Side-chain swaps in a minibinder against a redoxin family protein

The target is a redoxin family protein from Pseudomonadota, possibly a single domain of it. Its site combines loops bearing tryptophan and aliphatic side chains with neighboring helical surface.

Target sequence: MKYLNLAAITLAATFAAHTASADELAGWKDNTPQSLQSLKAPVRIVNLWATWCGPCRKEMPAMSKWYKAQKKGSVDMVGIALDTSDNIGNFLKQTPVSYPIWRYTGANSRNFMKSYGNNIGVLPFTVVEAPKCGYRQTITGEANEKSLTEAVKLAHSKCR

Starting binder, 64 residues: QEEEEFVAAFQRIFEAYLEGGIDAFVEAFFAEEDRFLEQGNINLVKRLYRRYNRELHRLLAAEQ

Predicted complex (target, then binder):
Amino acid sequence: MKYLNLAAITLAATFAAHTASADELAGWKDNTPQSLQSLKAPVRIVNLWATWCGPCRKEMPAMSKWYKAQKKGSVDMVGIALDTSDNIGNFLKQTPVSYPIWRYTGANSRNFMKSYGNNIGVLPFTVVEAPKCGYRQTITGEANEKSLTEAVKLAHSKCR
Amino acid sequence: QEEEEFVAAFQRIFEAYLEGGIDAFVEAFFAEEDRFLEQGNINLVKRLYRRYNRELHRLLAAEQ
Repeated sequence: MKYLNLAAITLAATFAAHTASADELAGWKDNTPQSLQSLKAPVRIVNLWATWCGPCRKEMPAMSKWYKAQKKGSVDMVGIALDTSDNIGNFLKQTPVSYPIWRYTGANSRNFMKSYGNNIGVLPFTVVEAPKCGYRQTITGEANEKSLTEAVKLAHSKCR
Repeated sequence: QEEEEFVAAFQRIFEAYLEGGIDAFVEAFFAEEDRFLEQGNINLVKRLYRRYNRELHRLLAAEQ
């Protein structure tokens, strides 16, 4: 075993900086462990939300419609709920969305939120990243078609 | 009893806001959250966060 590739270890170290939050994610329904690294598009969107959050519920139909209109492979999106599987399921029966829904399964939501740059813990909170290029932008509070389009366009431009 | 503890906690958070604005509001919330976590009172933690998020949105909107 001559060598763990330093690039892989560096990605694992970047990964270790990410894993404070990524290892505590699961599919909302089946509880299958999830990782942001499964999101392969050059730009990804992470939306932090909860079913009890009024502004979260308000933005989700528009975000779903927006995501469905995106070119396949250009952007990945996930909604990570700070909520229980039962509450998520009850909400999604009434308000289905086109993007994957995961839930945070860890015990320290404050540190989880801070790891995304959400220092005050407000919901909703949206992170738009080009991870291969080290680019990250955040949207505090409600997002809409315009703010998502502009953030994704900028993220793509930073990764040229 | 839980109701009384919740009401008292949020009164302290709002009084912090009146004294020091949004930053004090956030710090007071974190302090109350920590107190309920130390008690093992997970239901109060969840209830506190729901109310905090609602009120934070109102306060942020009012300061714009």

At the start, binder helix 2 meets target R110 and I120, while helix 3 lies along target W52, P55 and the loop from I120 to L123. All structures and outcomes here are computed, and none of these binders has been made or assayed. Each variant applies its swaps to the incumbent, the best binder so far.

1. D34E lengthens an acid that forms a salt bridge with target R110, and Y52L removes a hydrogen bond to the backbone of target I120. The variant ranks far worse. It cannot be placed reliably on the target, and the effects of the swaps cannot be separated.

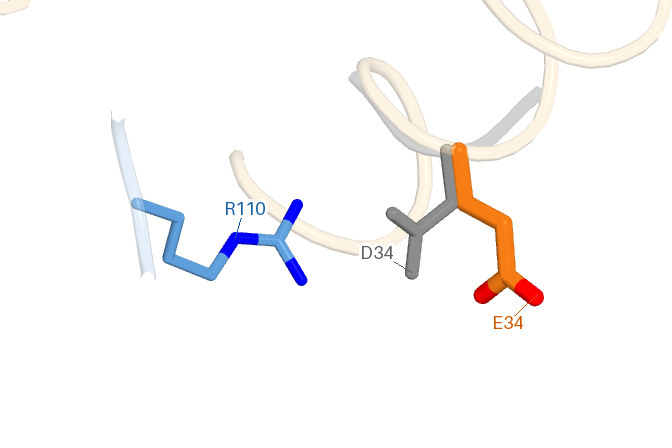
D34E overlaid on the earlier design's pose near target R110, with the old side chain gray, the new one orange and the target blue. Each close-up shows one of several predicted models, with close polar atoms joined by dashes; a bond that most other predictions lack is treated as absent in the text.

2. F30W enlarges a ring that rests against target R110 and I120, at a residue sharing a backbone hydrogen bond with R110. The result is a predicted gain, and the swap is kept. W30 contacts target S109, R110, M113 and G121 and hydrogen-bonds to the N119 backbone, suggesting that the indole's breadth and NH donor suit this spot. Target R110 trades binder E33 and D34 for E27 as its salt-bridge partner, and E33 hydrogen-bonds to target S109.

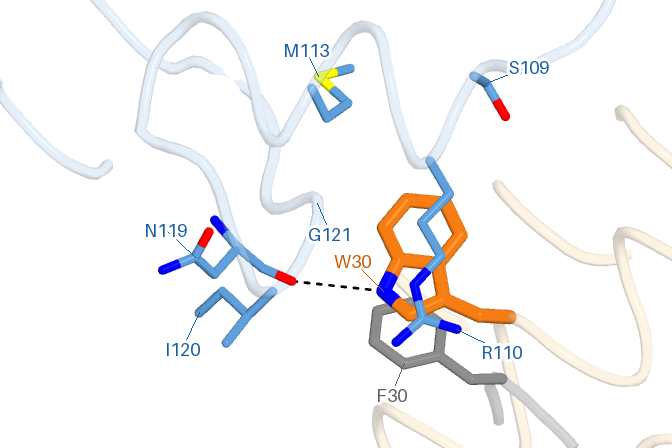
F30W with target S109, R110, M113, N119, I120 and G121.

3. Y49K replaces a tyrosine that touches target W52, G121 and L123 and hydrogen-bonds to the G121 backbone. It ranks worse. Lysine reaches only W52, probably because a flexible chain cannot stand in for the ring and hydroxyl. Binder E27 and W30 also lose contacts.

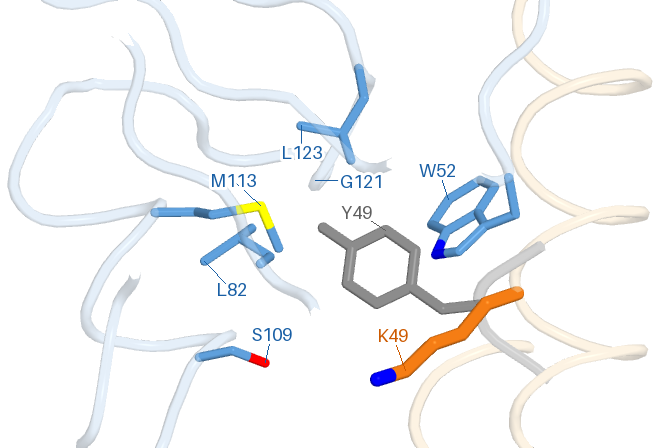
Y49K with target W52, L82, G121 and L123.

4. V26A trims a side chain lying against target I120, while I42P changes one with no stable target contact. The pair ranks better and is carried forward. A26 still meets I120, now joined by binder I22, and P42 stays off the interface. Target K114 gains a salt bridge from binder E27 and packing from W30, and this model also has binder D34 paired with target R110. Alanine may let helix 2 settle closer, but neither swap is isolated.

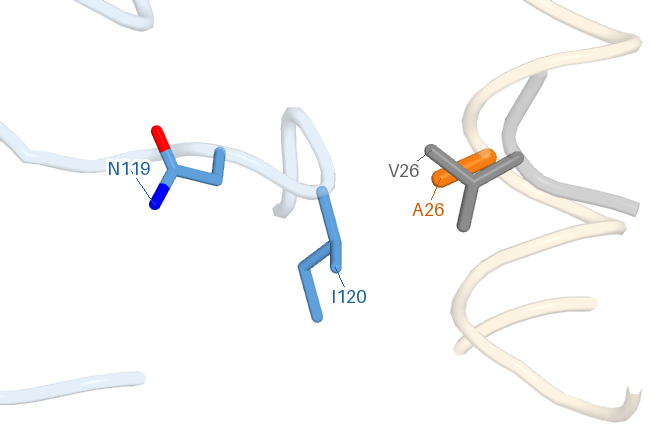
V26A with target N119 and I120.

5. Binder H57 contacts target P55 and V122 and hydrogen-bonds to the L123 backbone. H57L is predicted to be harmless, but the incumbent stays. Leucine keeps the packing without the bond, which therefore appears dispensable, and binder L60 reaches target I120.

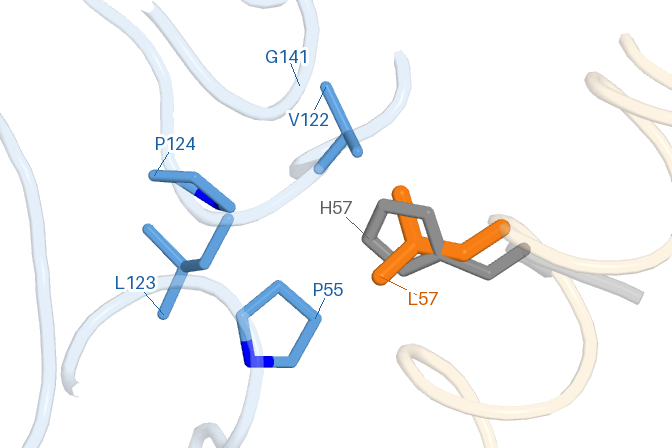
H57L with target P55, V122 and L123.

6. R50Q removes a charge beside target W52, and R58K alters a residue with no regular target partner. The ranking is essentially unchanged, and neither is kept. Q50 still lies against W52, so this contact seems not to need a positive charge.

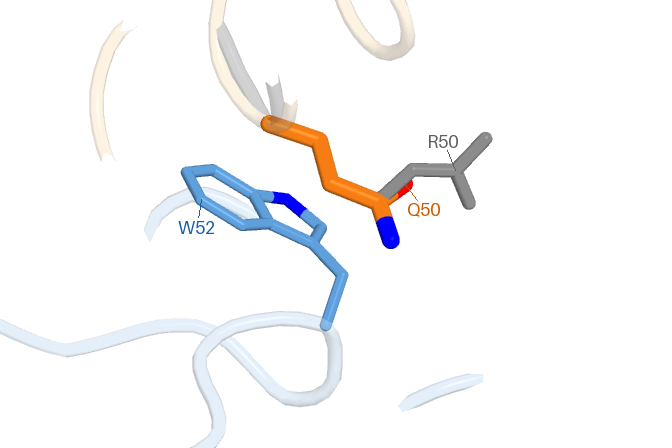
R50Q with target W52.

7. N53T replaces an amide that touches target W52 and L123 and hydrogen-bonds to the L123 backbone. A predicted loss follows. Threonine retains only W52, and binder H57 leaves target V122. The shorter, branched side chain probably cannot reach the loop backbone.

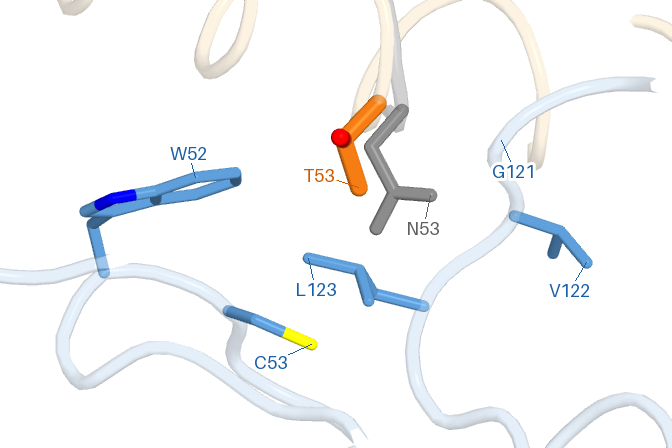
N53T with target W52, V122 and L123.

8. L48I moves the branch point of a side chain that makes no lasting target contact. The variant ranks level with the incumbent, which stands. I48 also stays clear of the target, the likely reason it matters little.

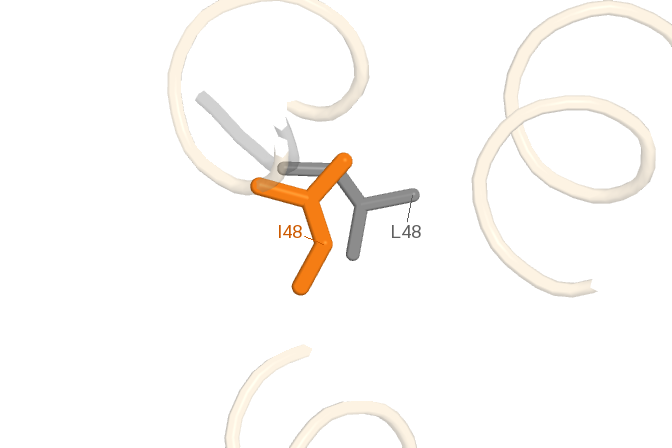
L48I, with no target residue near enough to draw.

9. W30R replaces the indole spanning target S109, R110, M113, K114 and G121, and A31Y adds bulk at a noncontacting position. The predicted loss is large. R30 holds on to R110 and the N119 backbone but gives up the other packing, while Y31 finds no partner. Losing the ring is a plausible cause, though A31Y may contribute.

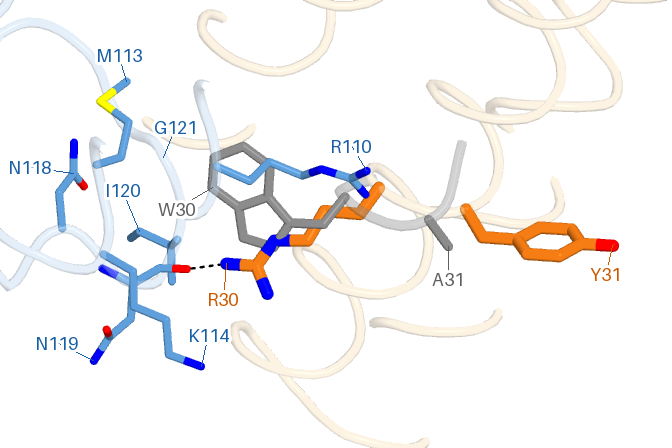
W30R and A31Y with target R110, M113, K114, N119 and G121.

10. E27W removes the salt bridge to target K114, and K46L replaces a lysine resting on target W52. Together they are predicted to be harmful. W27 lies against target R110, L46 only grazes W52 and its surroundings, and binder W30 and D34 lose their bonds to target N119 and R110. A disturbed polar network may be responsible, though either swap could carry the cost.

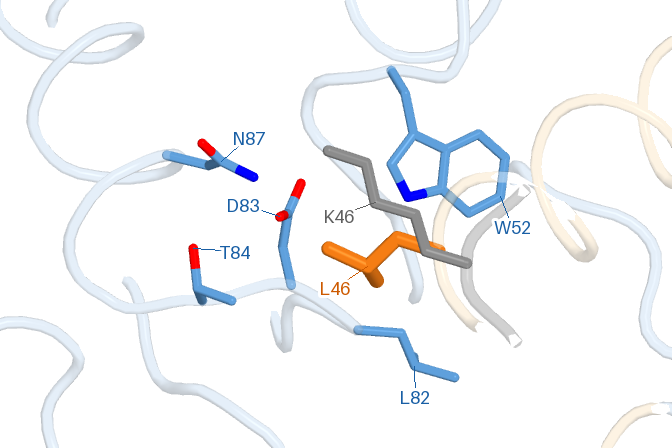
K46L with target W52, L82, D83, T84 and N87.

11. Y49L removes the ring that, in this incumbent, touches target W52, L82, G121 and L123, and R50K shortens its neighbor on W52. This variant ranks worse. Both new residues contact only W52, and the G121 hydrogen bond is gone. Since position 50 tolerates glutamine, Y49L is the likelier cause.

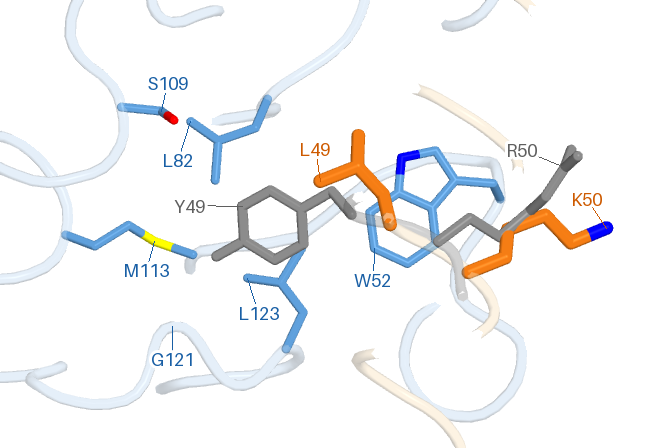
Y49L and R50K with target W52, L82, G121 and L123.

12. A26I enlarges the side chain facing target I120 and is predicted to be harmful. I26 still touches I120, but binder I22 no longer does, E27 loses target K114, and W30 loses target M113. The added bulk probably props helix 2 away from the target, consistent with variant 4.

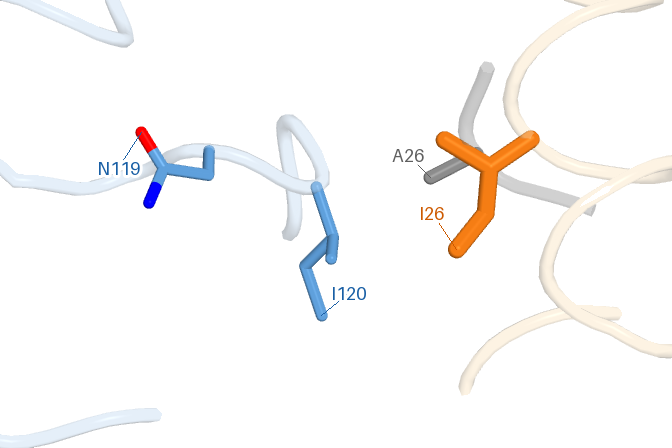
A26I with target N119 and I120.

13. E27L and E33A remove, respectively, a salt bridge to target K114 and a hydrogen bond to target S109. The pair ranks far worse and yields no dependable binding geometry. These acids may help orient helix 2 on a basic patch, but their separate roles are unresolved.

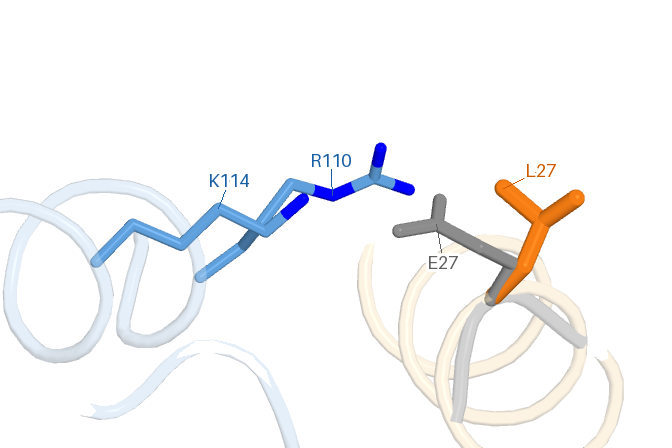
E27L overlaid on the earlier design's pose, with target R110 and K114.

14. A26G deletes the methyl group touching target I120. The predicted effect is neutral, and alanine stays. Glycine makes no persistent contact, while binder Y52 now leans on I120. Smallness seems to matter more at position 26 than the contact itself.

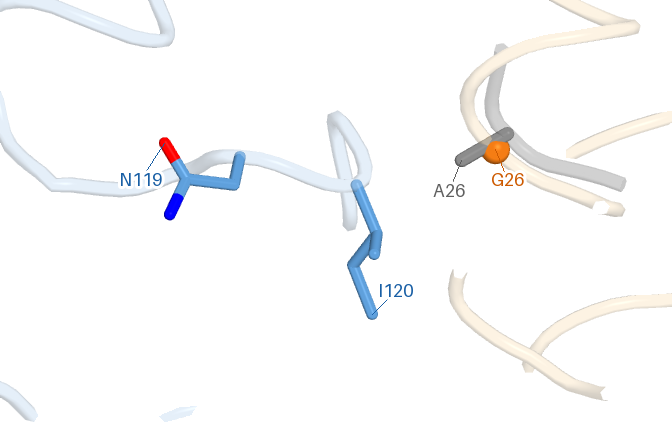
A26G with target N119 and I120.

15. H57W puts a larger ring where histidine meets target P55, V122 and the L123 backbone. It ranks about the same and is not adopted. Tryptophan keeps V122 and the hydrogen bond and exchanges P55 for target T140 and G141, apparently an even trade.

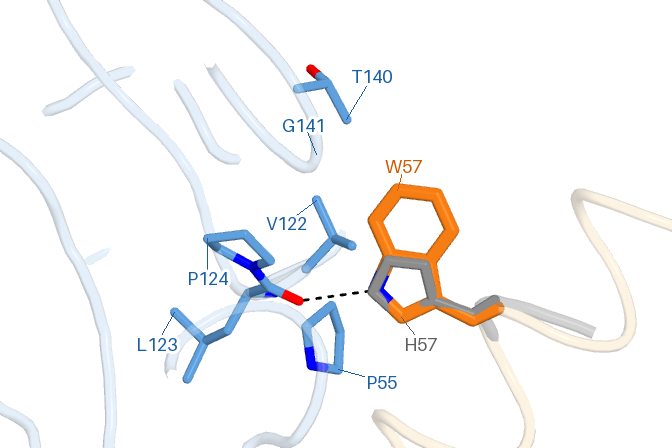
H57W with target P55, V122, L123, T140 and G141.

16. Binder L56 sits against target I120 and V122. L56Y brings a predicted loss. Tyrosine touches the same residues, but binder I22, W30 and Y49 part from target I120, K114 and L123, respectively, suggesting that the larger ring shifts the surrounding fit.

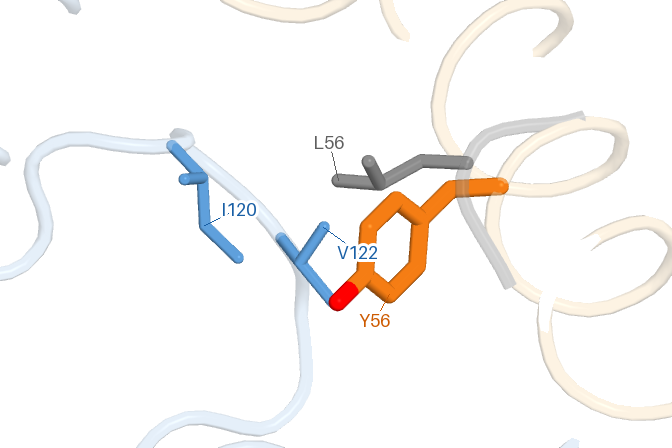
L56Y with target I120 and V122.

17. D34L removes the acid paired with target R110, and Y52D replaces the tyrosine bonded to the backbone of target I120. They are predicted to be very harmful. Neither new residue engages the target, and new packing by binder L60 on target I120 and V122 does not compensate. As in variant 1, at least one of the original residues appears important.

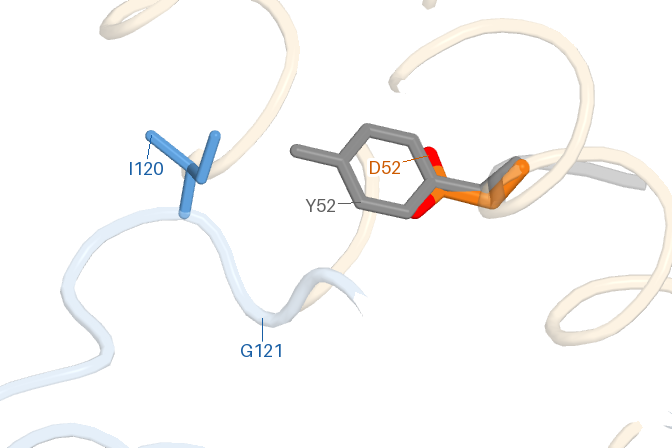
Y52D with target I120 and G121.

18. Y49I puts a branched aliphatic group in place of the ring that contacts target W52, L82, G121 and L123. It ranks far worse. I49 touches only W52, although binder Y52 and N53 gain loop contacts. The missing ring and hydroxyl probably matter, but the contacts do not explain why isoleucine costs more than lysine or leucine.

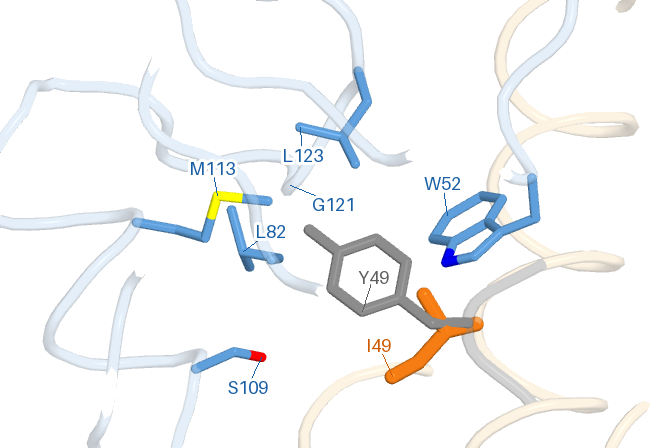
Y49I with target W52, L82, G121 and L123.

The best design overall is variant 4, which carries F30W, V26A and I42P. It ranks far better than the start, and its interface is predicted with confidence.

Final binder: QEEEEFVAAFQRIFEAYLEGGIDAFAEAFWAEEDRFLEQGNPNLVKRLYRRYNRELHRLLAAEQ

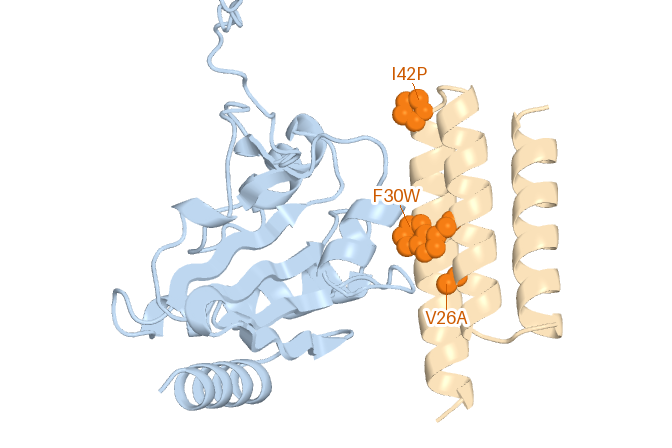
The final complex, with the target pale blue, the binder pale orange and the side chains that differ from the start as orange spheres.

On binder helix 2, the predictions favor tryptophan at position 30, covering the target helix around M113 and bonding to the N119 backbone, and a small residue at 26 opposite target I120. They also favor keeping binder E27, E33 and D34 facing target K114, S109 and R110, although that evidence comes only from paired swaps.

On helix 3, they favor Y49 and N53, which combine packing on target W52 with hydrogen bonds to the backbone of target G121 and L123, and leucine at 56 against target I120 and V122. Paired swaps give less direct support to binder Y52 and K46, while positions 48, 50, 57 and 58 tolerate the changes tried. The changes to avoid are added bulk at 26 or 56, loss of the ring at 49 and probably at 30, threonine at 53, and nonpolar replacements for the acids facing the target's basic patch.